Interviewer: A tyrosine on one of the target's strands touches both a strand and a loop of our 88-residue minibinder. The target is a FimD/PapC C-terminal domain-containing protein from Morganellaceae.

Target sequence: MKKGYKLLITLKTPDNKEIPLGAKATMGGDTEYLVSNFNTLYFIADKEKGDIRVTWKQDGNMQQCIIRYDITGTLPTNGIYITKLNCQREI

Starting binder: SKPIDLDLKDLRKAKTPRDAIRIAFRIVKENGLTMISLMMRKGDRTILYFIITDPKDPSRVMILRVILYDAGGIDVGPVPNYDEIPNN

Backbone model:
Amino acid sequence: MKKGYKLLITLKTPDNKEIPLGAKATMGGDTEYLVSNFNTLYFIADKEKGDIRVTWKQDGNMQQCIIRYDITGTLPTNGIYITKLNCQREI
Amino acid sequence: SKPIDLDLKDLRKAKTPRDAIRIAFRIVKENGLTMISLMMRKGDRTILYFIITDPKDPSRVMILRVILYDAGGIDVGPVPNYDEIPNN
């Protein structure tokens, strides 16, 4: 049975501002994962490393940042990979 | 150790994901516990998982699932373990 990698990511932004509740996170798949309170993101990835794009509207303007994650060789806690990552505004 | 037992009556009255998070956080804080919330969309619903822990006893964990339907309505119930959090 093949399962995705359950990620629990605490996001850091360059300006230390909180990402709005409900910001959409994707790697190009169909499932919608949303940023919750305290910059917390649950995301199921199909690879051990990759880029997750987070998007939201602020004052009518689309904003985005990119999370680069790599859990290669790490062990999960209760089946969940817990990490703290920067969400970078540019590629 | 003693299972976490919370009065969820007010949580079942939530109308939005923001309200559900706010109400859950209040209940959890009033009981001296901590909470992490997870949020996702699946079809016509928003699904929240609240992972509630006792800072004085890490073996005391409760995972609460809240489903808010776009058409209205809410389901609130505990789930037995981390494996019940969806993996796709």
């Amino acid at each position: 049975m093949k399962k995705g990698y359950k990620l629990l990511i605490t996001l850091k932004t360059p300006d230390n501002k909180e990402i709005p509740l409900g910001a959409k996170a994707t790697m190009g798949g169909d499932t919608e994962y949303l940023v919750s309170n305290f910059n917390t993101l649950y995301f199921i990835a199909d690879k051990e490393k990759g880029d997750i794009r987070v998007t939201w509207k602020q004052d009518g303007n689309m904003q985005q940042c990119i999370i680069r994650y790599d859990i290669t060789g790490t062990l999960p806690t209760n089946g969940i990979y817990i990490t703290k990552l920067n969400c970078q505004r540019e590629i | 150790s003693k299972p976490i037992d919370l009065d969820l009556k007010d949580l079942r009255k939530a109308k939005t994901p923001r309200d559900a998070i706010r109400i859950a956080f209040r209940i959890v804080k009033e009981n001296g516990l901590t909470m992490i919330s997870l949020m996702m969309r699946k079809g016509d619903r928003t699904i929240l998982y609240f992972i509630i822990t006792d800072p004085k006893d890490p073996s005391r964990v409760m995972i609460l699932r809240v489903i808010l339907y776009d058409a209205g309505g809410i389901d609130v119930g505990p789930v037995p373990n981390y494996d019940e959090i969806p993996n796709n």

How do they meet?

Designer: That tyrosine is target Y42. Beside it, the binder's first strand pairs with the backbone of target E32 and L34, while its second helix covers target L21 and F38. All structures and binding outcomes here are computed, not measured.

Interviewer: Each step makes swaps in the best design so far. Does F25V lose affinity?

Designer: No, predicted affinity is about the same, and F25 stays. This helix phenylalanine rests against target F38, whereas valine only grazes target N37, so the ring contact seems dispensable here.

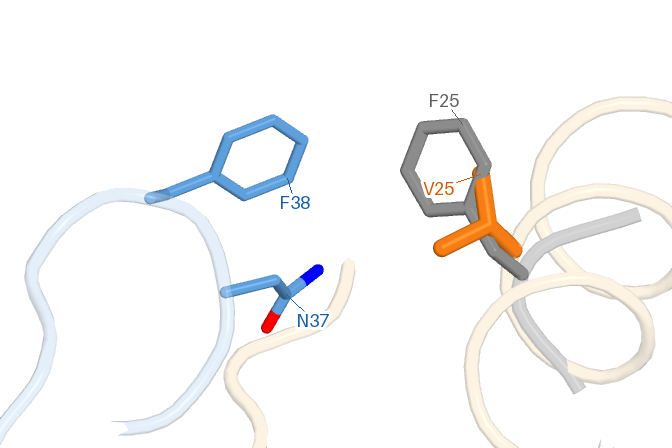
Binder F25V near target N37 and F38, with the old side chain gray, the new one orange and target residues blue. Throughout, dashed lines are the polar contacts of just the one model drawn; the text follows the consensus of the predictions, so the two can differ.

Interviewer: How would you classify S37T with L38I?

Designer: As affinity-enhancing in the prediction, so both first-strand swaps carry forward. Threonine still hydrogen-bonds to target S36 and N37 and adds packing against S36. Isoleucine keeps target Y42 and also reaches L8. Both branch near the backbone, which generally suits strands, but neither can take sole credit.

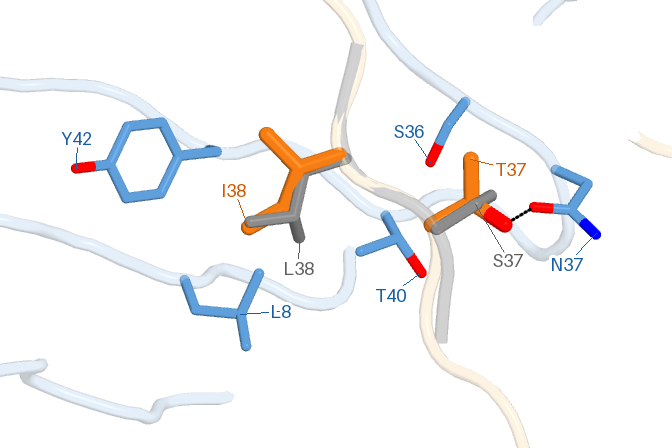
Binder S37T and L38I with target L8, S36, N37, T40 and Y42.

Interviewer: Is I38V with D83R an upgrade?

Designer: No, a predicted downgrade. The shorter valine holds target Y42 but loses L8, while loop position 83 only brushes target K6 either way. The lost packing may be responsible, though the charge reversal could contribute.

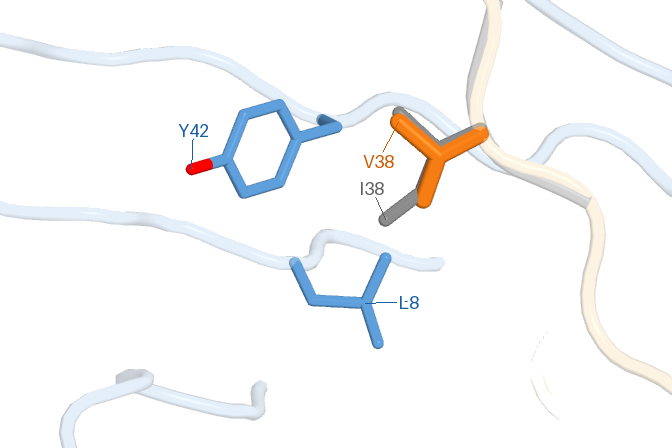
Binder I38V beside target L8 and Y42.

Interviewer: Could you say whether P86D is favorable?

Designer: Yes, it is favorable for modelled binding, and it is kept. The loop proline's backbone hydrogen bond to target Y42 gives way to packing, and aspartate hydrogen-bonds to target Y33. That new bond plausibly outweighs the loss of another between binder I85's backbone and target K6.

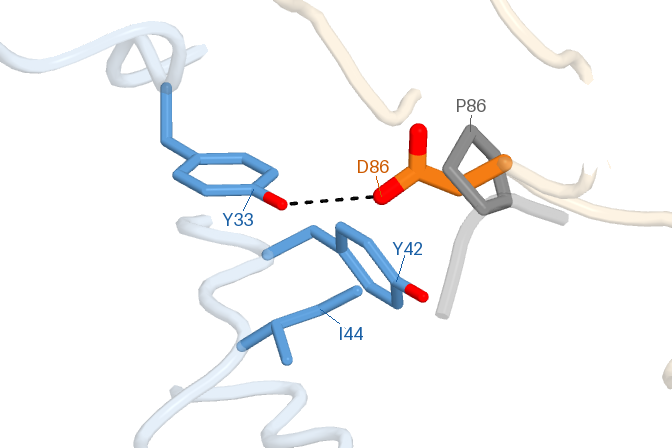
Binder P86D with target Y33, Y42 and I44.

Interviewer: Does F25Y with I38P cost affinity?

Designer: Yes, predicted affinity falls sharply. Tyrosine still meets target F38, but proline keeps only target Y42, losing L8. Binder T37 and D86 also lose packing. Proline lacks a backbone NH and may distort the strand, although this step doesn't isolate it.

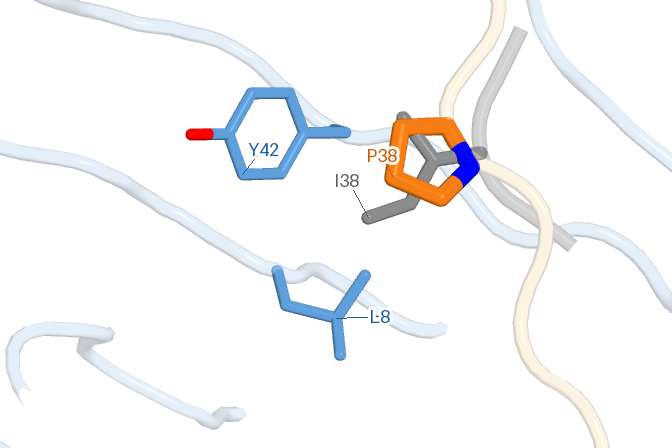
Binder I38P beside target L8 and Y42.

Interviewer: Where do you place F25L with T37Y?

Designer: Strongly affinity-reducing, by prediction. The binder gets no reliable placement, so its new contacts are unknown. Perhaps tyrosine is too bulky for threonine's spot against target S36 and N37, but the ring facing target F38 is removed too.

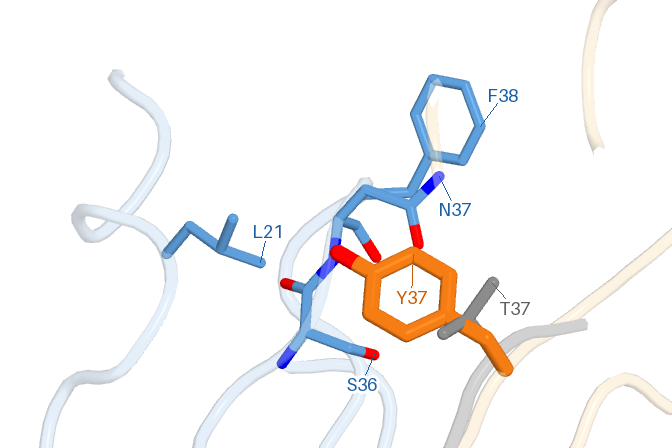
Binder T37Y, overlaid on the earlier design's pose, with target L21, S36, N37 and F38.

Interviewer: Does R18K with R41L improve on the best design so far?

Designer: No, it's a large downgrade in computed binding. Lysine on the helix still leans on target L21. Leucine on the strand retains the backbone bond to target E32 and contact with L34, and adds packing against E32. The contacts don't explain the drop.

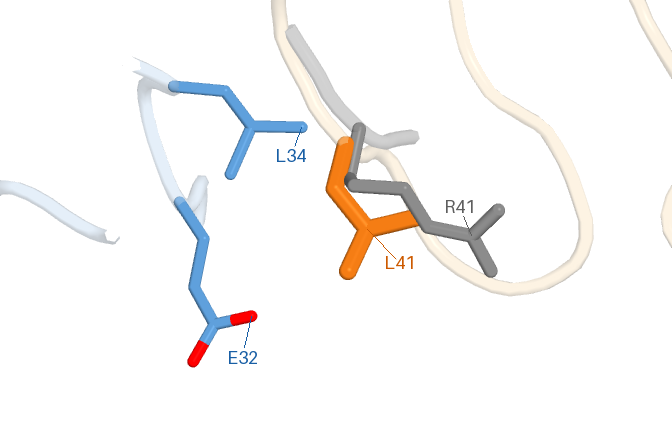
Binder R41L with target E32 and L34.

Interviewer: Is I38V with I85G a favorable change?

Designer: No, it is predicted to be very unfavorable, with no dependable bound arrangement. Previously I38 touches target L8 and Y42, and the loop's I85 also touches Y42. Trimming both may strip too much packing, and glycine may loosen the loop.

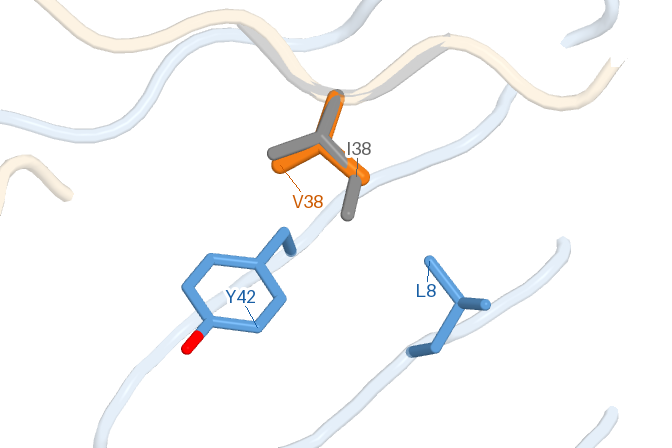
Binder I38V, overlaid on the earlier design's pose, with target L8 and Y42.

Interviewer: Is affinity lost with M40F and Y82R?

Designer: Yes, the model expects a loss. Phenylalanine keeps the strand's contacts with target Y33 and Y42. In the loop, arginine trades packing on target N78 for a bond to its backbone and contact with I80, but sits near the like charge of target K6. Binder D86 leaves Y33 and Y42 for a salt bridge with K6. Either repulsion or rearrangement could hurt.

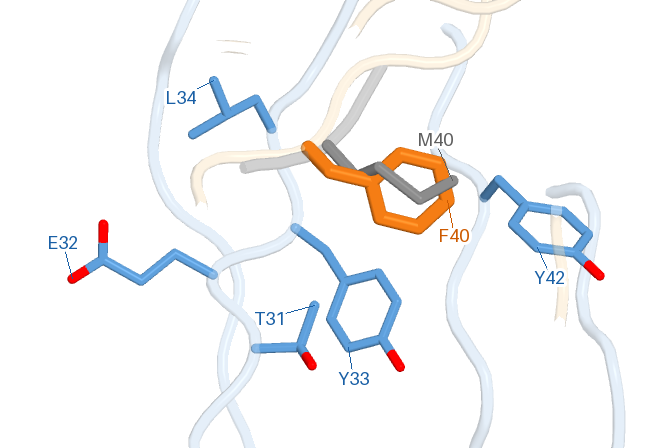
Binder M40F among target T31, E32, Y33, L34 and Y42.

Interviewer: What class does M40I with I85L fall into?

Designer: Affinity-reducing, as modelled. Both residues still touch target Y42, and position 40 keeps target Y33. Yet binder D86 again abandons those tyrosines for target K6, and binder F25 leaves target F38. The salt bridge seems a poor replacement.

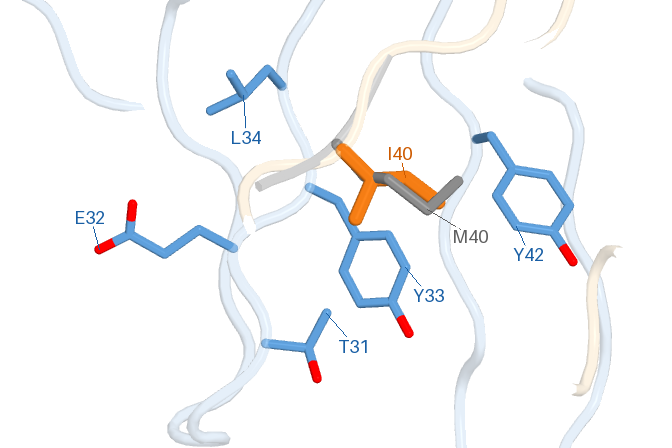
Binder M40I among target T31, E32, Y33, L34 and Y42.

Interviewer: Is T46I with Y82F an upgrade?

Designer: Yes, a predicted upgrade, and both carry forward. On the second strand, threonine has no steady contact, while isoleucine just reaches target L34. Phenylalanine lies against target N78 as tyrosine does. Binder M40 and K42 gain target T31, while binder R41 and I85 lose packing. A less polar surface may help, but the swaps' shares are unknown.

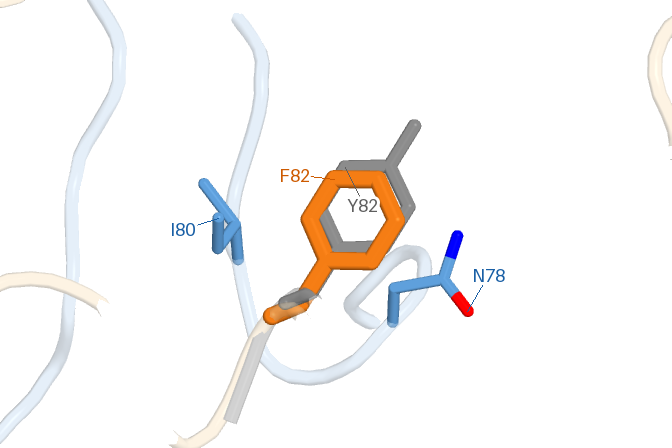
Binder Y82F near target N78 and I80.

Interviewer: Would I21L with M39A favor binding?

Designer: No, the prediction is very unfavorable and settles on no trustworthy complex. Beforehand, helix residue I21 touches target L21 and N37, and strand residue M39 spans target L21 and L34. Alanine probably leaves that hydrophobic patch unfilled, though leucine may also fit poorly.

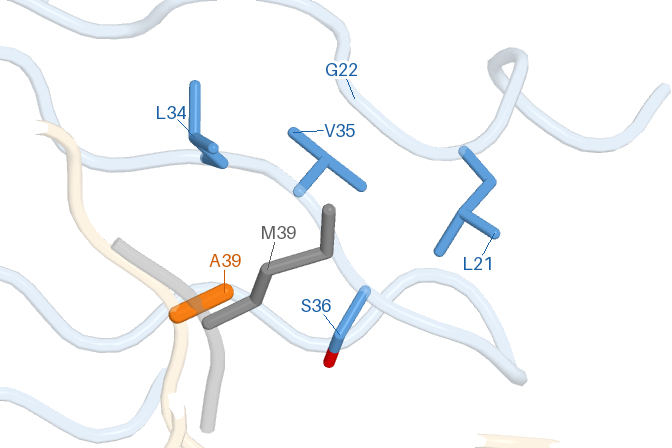
Binder M39A with target L21, G22, L34, V35 and S36.

Interviewer: Does I36V with R41F lose affinity?

Designer: Yes, a great deal in the prediction. On the first strand, valine still touches target L8, and phenylalanine keeps the backbone bond to target E32 while adding L34. However, binder I38 loses L8, and binder M40 loses target T31 and Y33, suggesting a less snugly seated strand.

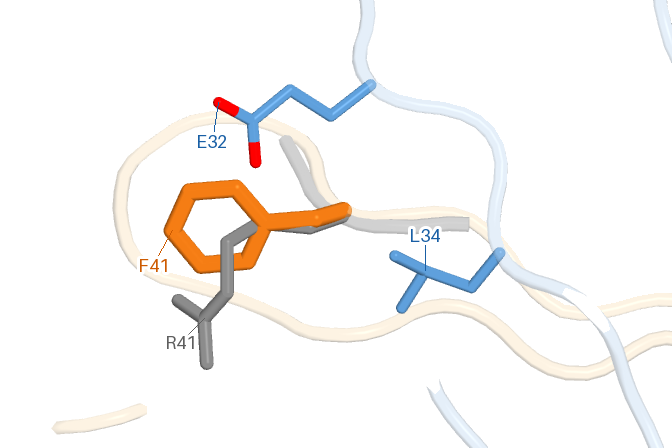
Binder R41F with target E32 and L34.

Interviewer: How do you classify M39W alone?

Designer: As strongly affinity-reducing in the model. Tryptophan retains methionine's contacts with target L21 and L34 and adds G22. But binder I21 comes off target L21 and N37, and binder I38 off target L8. The big ring may wedge its neighbors away.

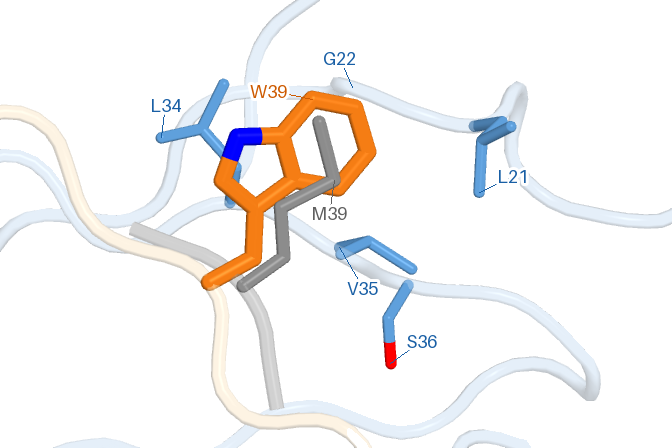
Binder M39W with target L21, G22, L34, V35 and S36.

Interviewer: Is R18G an upgrade?

Designer: No, it's a sideways move for predicted binding, so R18 remains. Arginine lies against target L21 and glycine hardly reaches it, which suggests this contact contributes little.

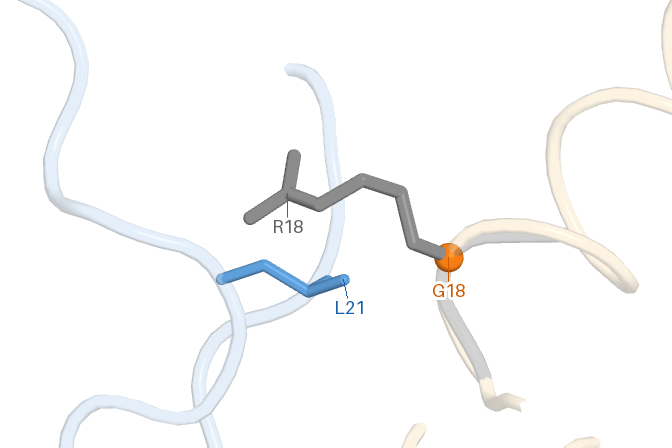
Binder R18G near target L21.

Interviewer: Is I46N favorable?

Designer: No, it is highly unfavorable for computed binding. Both side chains only skim target L34. Binder F25 loses target F38 and binder K42 loses target T31, despite packing gains elsewhere. A polar amide may sit badly beside that leucine, though so light a contact hardly explains the size of the loss.

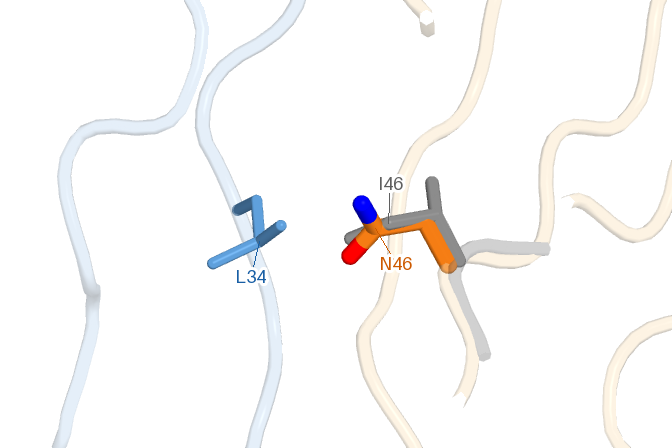
Binder I46N near target L34.

Interviewer: Which design comes out best overall?

Designer: The one carrying S37T, L38I, T46I, Y82F and P86D. Its predicted binding is far better than the start's, and its interface is modelled with confidence.

Final binder: SKPIDLDLKDLRKAKTPRDAIRIAFRIVKENGLTMITIMMRKGDRIILYFIITDPKDPSRVMILRVILYDAGGIDVGPVPNFDEIDNN

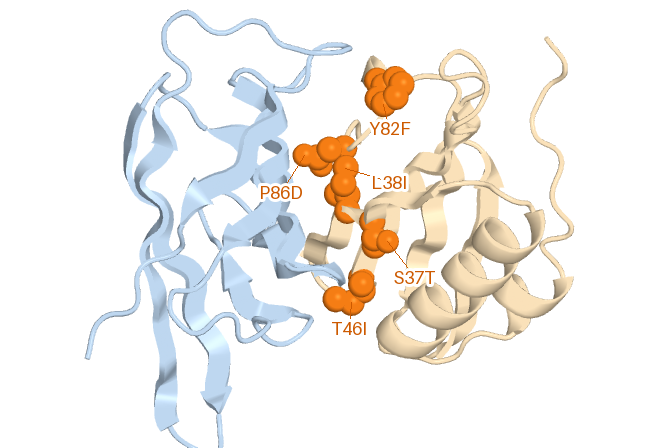
The whole final complex, with the target pale blue, the binder pale orange and side chains that differ from the start as orange spheres.

Interviewer: So what does this target want from a binder?

Designer: The predictions favor a strand paired with target E32 and L34 through the backbones of binder R41 and M39. Along it, they favor a small hydrogen-bonding threonine at 37, an isoleucine at 38 reaching target L8 and Y42, and flexible methionines at 39 and 40, the first over target L21 and L34, the second against target Y33 and Y42. Beyond that strand, they prefer aspartate at 86 bonded to target Y33, hydrophobic isoleucine at 46 and an aromatic ring at 82. Helix positions 18 and 25 each tolerate a smaller residue.

They argue against tryptophan at 39 and asparagine at 46. Less certainly, since the swaps come in pairs, they discourage bulk at 37, valine or proline at 38, alanine at 39, positive charge at 82, and replacing binder M40 or R41.